Reshaping a nanobody against a GNAT family acetyltransferase

The surface this nanobody covers is mostly one face of a helix, together with nearby loops and strands, on a GNAT family acetyltransferase from Pseudoalteromonas. All structures and binding changes here come from computational prediction, with nothing measured at the bench.

Target sequence: MNVERLEQIAIPLANKFYQAHNVRGRANKQDEVWVVKNPSIIAACRIQNRVDALFLSTLYVDEKWRGKGIAKQIILAALSQHTQPVFTFAYAHLEAFYQAIHFRCVDTLPEELAYMFKAYRQQGRDIIAMKYQA

Starting binder: EVKLVESGGGLVQPGGSLRLSCAASGSLSDLLSTGWYRQTPGKQRDLVADISIVGTLKYGDSVKGRFTISRDNTKNTVYLQMNSLKPEDTAVYYCYGRFLGGIHYWGQGTQVTVSS

Co-folded model of the target and the binder:
């Protein structure tokens, strides 16, 4: 099992994975994309730099591989590259998972993330804004 | 819970070399990066080198090109190869581990002295 950051040219492989699993988000060439392989991609997420805020999103683990700590492993790898705070919009039922890896719920978001959060909530997503402070 | 033990410090002439070791033990599952800081009396600790759990390297500007950090995962040991040593490299060198949640552990420090 191998955790790695994809080179820019390889990002379409993560998007193929997302499409195969009906995940709505897609990575672009500006994103920091992390994957777990065994031997093909079984998990992915991305970090975006959004107006001086780091944003973790589009975390997906193949259903066959869930419950094995893979989500934590890929997040640790991504966090190891940064010392700035990292934000995420967690589905409400995943709050305890993110709290266990030291994200906490926040009421205040940087402007762009606040706009995005409101837009996603208006789409009916049951999400909580959370922050990892290094 | 986590213990870091440095070794390899000492006295060396300018232009010489030393290799520092830092052996880690305890619960390492939440480790993000490990490396070295150094401190001279009356000054803050300065980053020397860092290696992340995925192998990404960072160096302080004053040591780049002269120092090399590496890791042996089978021994949970991090090494600092210090070449072309200068008197200004004289300091106490501290191994550290940066962990999930902003938690840091520090070794006891090892003295490096570069003098004629």
């Amino acid at each position: 099992m191998n955790v790695e950051r994809l080179e820019q040219i390889a990002i379409p492989l993560a998007n193929k994975f997302y499409q195969a699993h009906n995940v709505r988000g897609r990575a672009n060439k500006q994103d920091e994309v992390w994957v777990v392989k065994n031997p093909s991609i079984i998990a992915a997420c991305r970090i975006q730099n959004r107006v001086d805020a780091l944003f973790l999103s589009t975390l997906y683990v193949d259903e066959k591989w869930r419950g094995k700590g893979i989500a934590k492993q890929i997040i640790l790898a991504a966090l190891s590259q940064h010392t700035q705070p990292v934000f995420t919009f967690a589905y409400a039922h995943l709050e305890a998972f993110y709290q266990a890896i030291h994200f906490r719920c926040v009421d205040t978001l940087p402007e762009e993330l606040a706009y995005m959060f409101k837009a996603y909530r208006q789409q009916g997503r049951d999400i909580i804004a959370m922050k990892y402070q290094a | 819970e986590v213990k870091l033990v440095e070794s390899g410090g000492g006295l060396v002439q300018p232009g010489g070399s030393l290799r520092l070791s830092c052996a880690a033990s305890g619960s390492l599952s939440d480790l993000l990066s490990t490396g070295w800081y150094r401190q001279t009396p009356g000054k803050q600790r300065d980053l020397v080198a860092d290696i992340s759990i995925v192998g990404t390297l960072k160096y302080g500007d004053s040591v780049k090109g002269r120092f090399t950090i590496s890791r042996d995962n089978t021994k949970n040991t991090v090494y600092l190869q210090m070449n072309s040593l200068k008197p200004e490299d004289t300091a106490v060198y501290y191994c550290y581990g940066r962990f999930l949640g902003g938690i840091h552990y520090w070794g006891q420090g090892t003295q490096v002295t570069v003098s004629s």

Numbering runs sequentially along each chain rather than by an antibody scheme. Every swap is in the binder, and each round modifies the running best, initially the starting design.

We begin with D30Y+L100Y. In CDR1, D30 forms a salt bridge with target K72, while in CDR3, L100 nestles among target L76, I101, H102 and Y132. According to the structural model, the pair sharply decreases binding, and the binder cannot be placed reliably. Tyrosine lacks the charge at 30 and may be too bulky at 100, so either could be responsible.

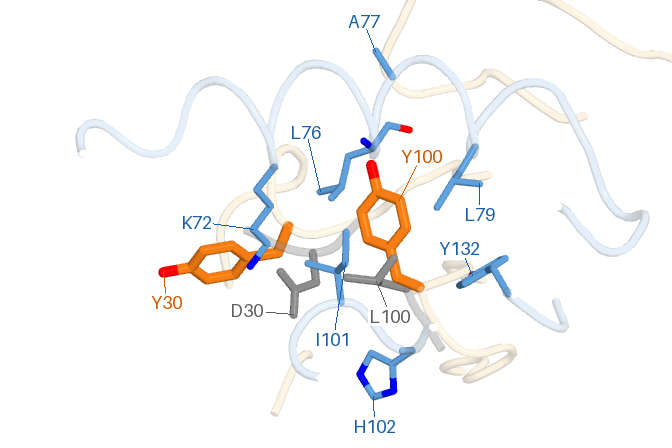
D30Y+L100Y overlaid on the earlier pose near target K72, L76 and Y132, with old side chains gray, new ones orange and target residues blue. Each close-up shows one of several predicted models, with close polar atoms joined by dashes; a bond that most other predictions lack is treated as absent in the text.

Next comes L31I+G101S. L31 has no stable partner, and the backbone of G101 hydrogen-bonds to target Y132. The binder bearing these swaps is predicted to underperform the running best. I31 grazes target L76, S101 lies against target H102, and the backbone bond to Y132 passes to binder L100. A side chain at 101 seems to shift the loop.

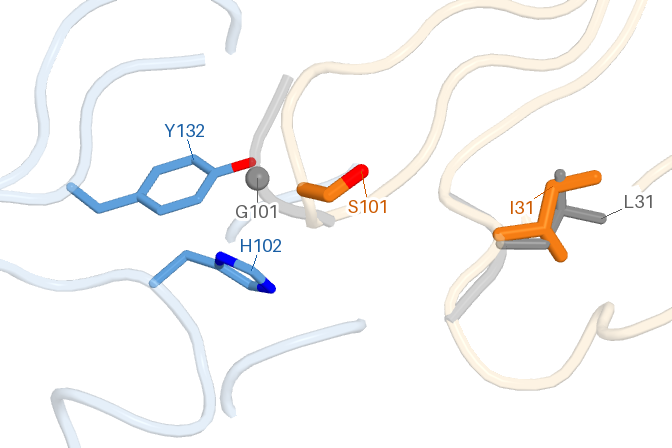
G101S+L31I with target H102 and Y132.

In S52T+F99V, the CDR2 serine hydrogen-bonds to target Q81, and the CDR3 phenylalanine only brushes target Y132. Introduced into this binder, the pair is a major predicted setback, leaving no dependable pose. Threonine keeps a hydroxyl and F99 contributes little directly, so the contacts offer no clear explanation.

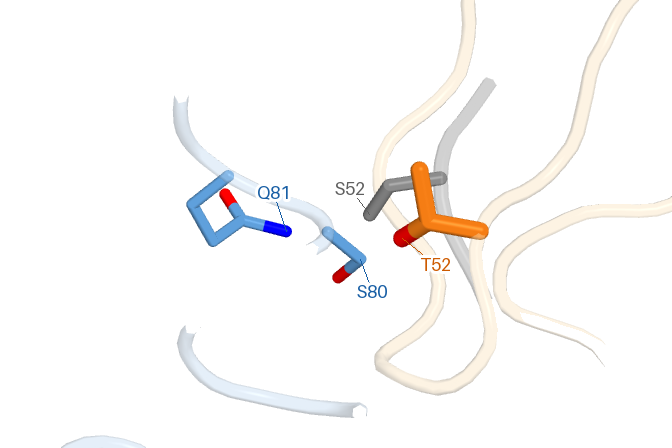
S52T beside target S80 and Q81.

Round four is L28M+G102P. L28 makes no lasting contact, and G102 skims target Y132 and A134. Following these swaps, modelled binding is enhanced, and both are carried forward. M28 still has no regular partner, whereas P102 rests on target H102. Replacing flexible glycine with proline may steady CDR3, though the methionine's share cannot be separated out.

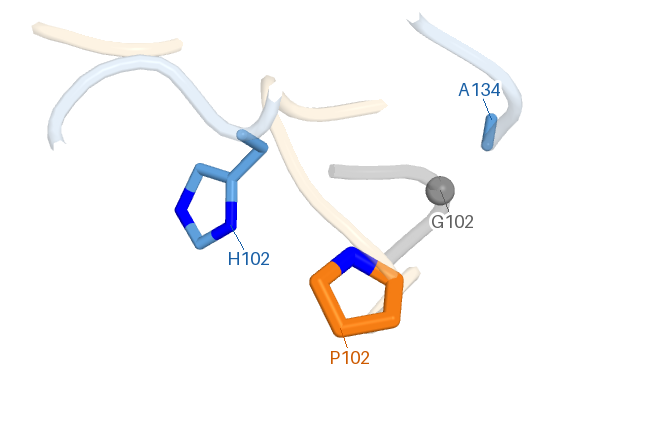
G102P near target H102 and A134.

Then comes L32I+G101D. L32 now lies across target L76, L79 and S80, and G101 retains its backbone bond to target Y132. With this pair, predicted binding comes out much weaker than for the running best. I32 misses L79, while D101 meets target H102 and cedes the Y132 bond to binder L100, as serine did. Binder P102 picks up target A134, but CDR2 loses its S52 bond to target Q81 and its I53 contact with S80, suggesting that the disturbance spreads.

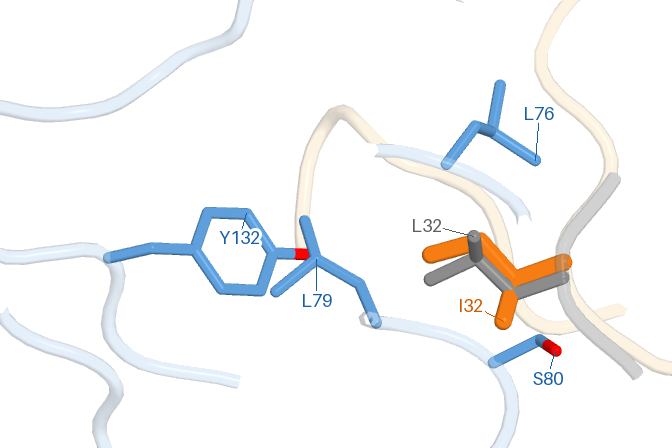
L32I with target L76, L79, S80 and Y132.

L31I+H104W changes two peripheral residues: L31 just reaches target L76, and H104 just reaches target A134. The structural model has this pair increasing binding, and it becomes the running best. Neither new side chain holds a steady contact, but binder K58 gains a hydrogen bond to the backbone of target Q81, and P102 settles against target Q133. The benefit looks indirect. It also makes G101S the likelier culprit in round two, which shared L31I.

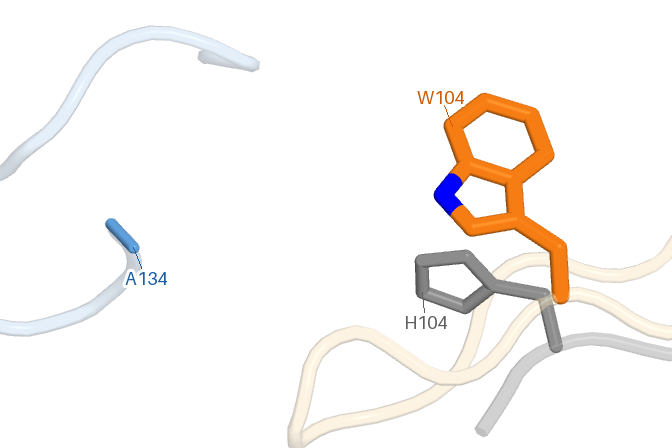
H104W beside target A134.

S52A+I53F takes us to CDR2, where S52 bonds to target Q81 and I53 sits on target L76 and S80. This variant is computed to outperform the running best, and both swaps stay. A52 gives up the hydrogen bond, but F53 extends the packing to target A77. Binder D30 also reaches target L76, R98 adds a bond to the backbone of target L79, and W104 meets target T83. A broad ring plausibly covers this nonpolar helix face better, perhaps helped by a smaller neighbor.

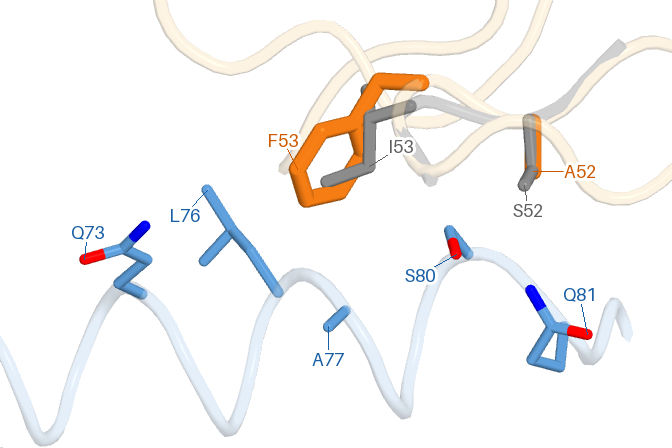
I53F+S52A against target L76, A77, S80 and Q81.

In L32I+P102A, the leucine spans target L76, L79 and S80, and the proline now lies along target Y132, Q133 and A134. The pair is a severe setback for predicted binding, and the pose becomes uncertain. Isoleucine branches closer to the backbone than leucine and may fit poorly, while alanine removes proline's restraint on the loop.

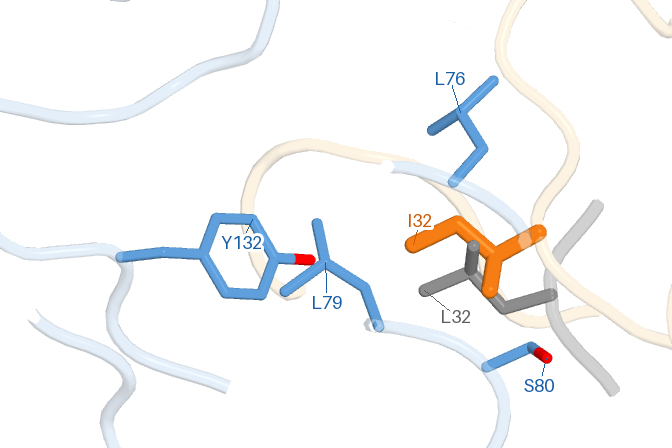
L32I near target L76, L79 and S80.

D30S+V54F alters the aspartate that pairs with target K72 and touches L76, along with the valine tucked against target W34 and A77. Following these swaps, computed binding is greatly reduced, with no trustworthy pose. Serine cannot make the salt bridge, and phenylalanine may overfill the space beside the tryptophan.

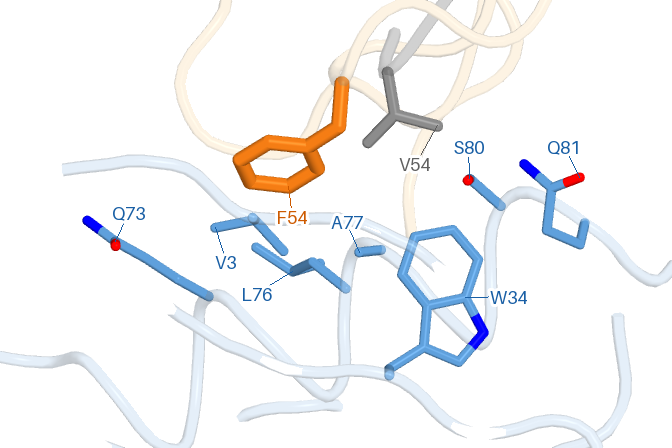
V54F with target W34, Q73 and A77.

F53I+P102G restores two starting residues, replacing the ring on target L76, A77 and S80 and the proline along target Y132, Q133 and A134. Predicted binding comes out far weaker than for the running best. I53 merely grazes S80, and G102 trades the packing for a backbone bond to Y132. Binder R98 loses its bond to target L79, and W104 leaves target T83. This supports a role for the ring, the proline or both.

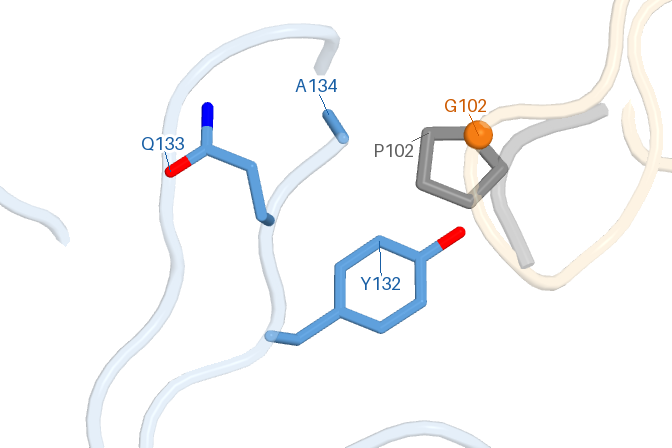
P102G beside target Y132, Q133 and A134.

F53L+G101K again replaces the ring on the target helix, this time with the glycine that bonds to target Y132. According to the model, the pair decreases binding. L53 keeps only target L76. K101 and binder P102 lean on target H102, and the Y132 bond moves to binder L100. Neutral, acidic and basic side chains at 101 all produce that handover, which points to shape rather than charge.

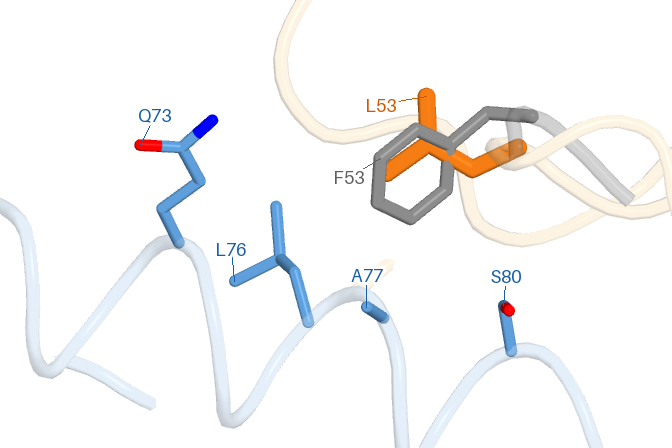
F53L near target L76, A77 and S80.

F53D+P102H puts polar residues where F53 covers target L76, A77 and S80 and P102 follows the target's C-terminal end. The binder bearing them falls far short of the running best in the prediction and finds no convincing position. Burying a carboxylate against leucine and alanine is probably costly, and histidine cannot restrain the backbone as proline does.

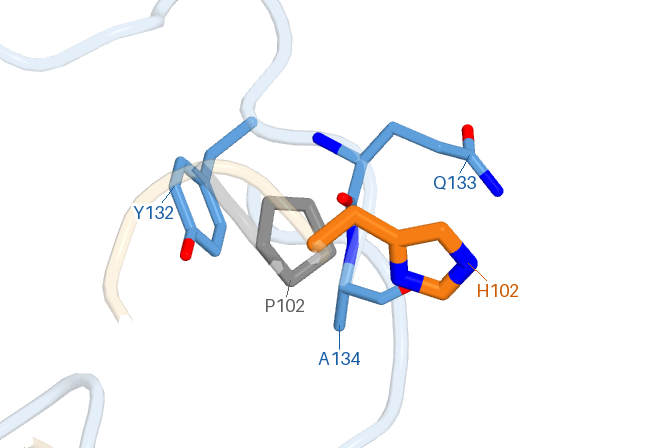
P102H overlaid on the earlier pose, with target Y132, Q133 and A134.

L32I+L100S changes two leucines that share target L76, with L32 also touching L79 and S80, and L100 touching I101, H102 and Y132. Together the swaps are a large predicted setback, and no reliable complex emerges. Small, polar serine would likely leave a hydrophobic gap, although L32I also accompanies two earlier large losses.

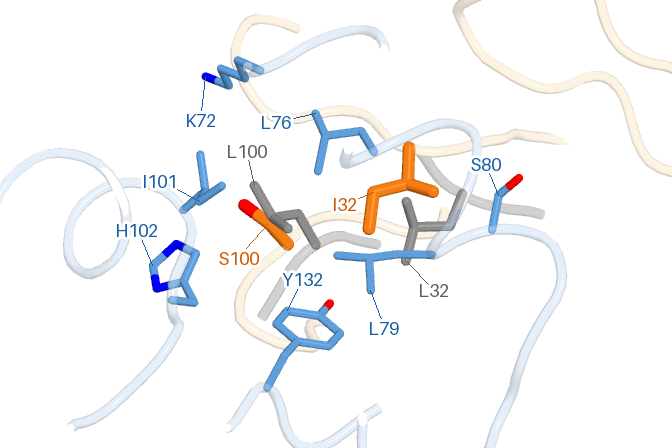
L100S+L32I among target L76, L79, I101, H102 and Y132.

With L32V+F53L, both old residues contact target L76 and S80, L32 adding L79 and F53 adding A77. Following these swaps, modelled binding is heavily reduced and the placement is doubtful. F53L allowed a defined pose in round eleven, so suspicion falls on valine, which is shorter than leucine and branches early like isoleucine.

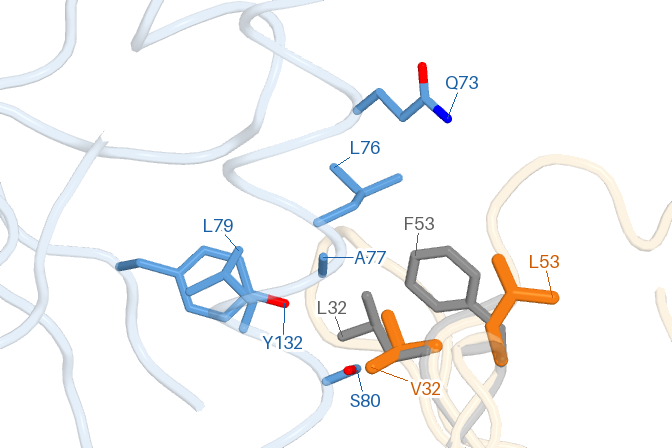
L32V+F53L overlaid on the earlier pose, with target L76, A77, L79 and S80.

A52S+T56S centers on target Q81, which A52 lightly touches along with S80, and which T56 both hydrogen-bonds to and presses against. Computed binding comes out weaker than for the running best. Both serines bond to Q81, but the packing at 56 disappears and binder L32 loses target L79. The regained hydrogen bond apparently does not make up for the looser fit.

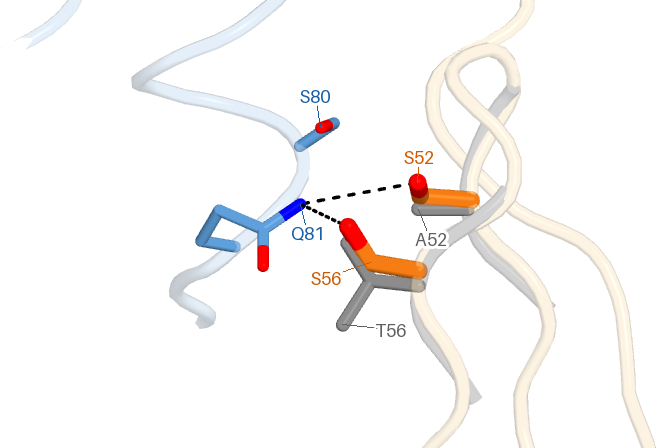
A52S+T56S beside target S80 and Q81.

L100Y+P102I replaces the leucine set among target L76, I101, H102 and Y132, and the proline beside target Y132, Q133 and A134. The model predicts that this steeply decreases binding, and it cannot settle on a pose. Tyrosine at 100 may again be too large, and isoleucine offers nonpolar surface without proline's rigidity.

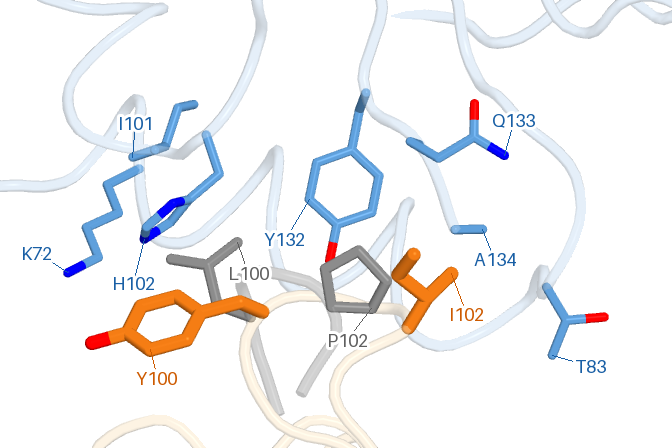
L100Y+P102I overlaid on the earlier pose, with target I101, H102, Y132 and A134.

In A52H+R98H, the alanine sits lightly by target S80 and Q81, while the arginine bonds to the backbone of target L79, S80 and H82 and lies against T83. This binder is predicted to underperform the running best by a wide margin, with no credible pose. Arginine suits the carbonyls exposed at a helix's end, and histidine probably lacks the reach and charge to replace it. It may also crowd position 52.

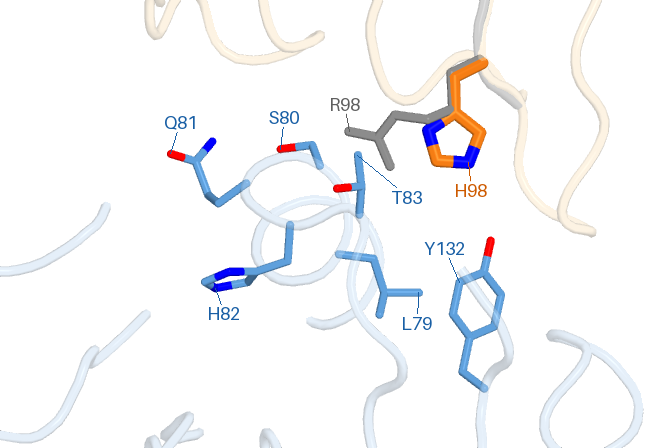
R98H with target L79, S80, H82 and T83.

The overall best is the round seven design, carrying L28M+L31I+S52A+I53F+G102P+H104W. Its interface is confidently modelled, and its predicted binding is far better than the start's.

Final binder: EVKLVESGGGLVQPGGSLRLSCAASGSMSDILSTGWYRQTPGKQRDLVADIAFVGTLKYGDSVKGRFTISRDNTKNTVYLQMNSLKPEDTAVYYCYGRFLGPIWYWGQGTQVTVSS

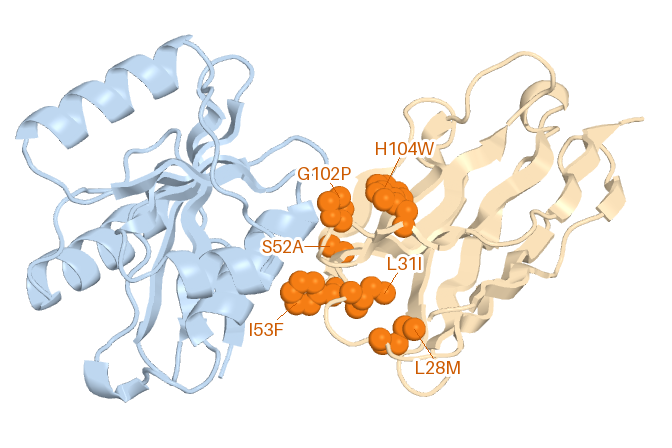
The final complex, target pale blue and binder pale orange, with side chains that differ from the start as orange spheres.

What the predictions favor on this target is close nonpolar packing over its L76, A77, L79 and S80. On the binder, that means leucine at 32 and 100, phenylalanine at 53, and a compact valine at 54 beside target W34. Around that core they favor acidic D30 for target K72, R98 for the backbone at the helix's end, and T56 and K58 for target Q81, with a small alanine at 52. CDR3 fares best with glycine at 101 and proline at 102 along the target's C-terminal end, and tryptophan at 104 by target T83.

The predictions discourage isoleucine or valine at 32, smaller or charged residues at 53, tyrosine or serine at 100, side chains at 101, and giving up D30, R98 or the proline. Since swaps always come in pairs, the preferences that recur with different partners, at 32, 53, 100, 101 and 102, are the best supported.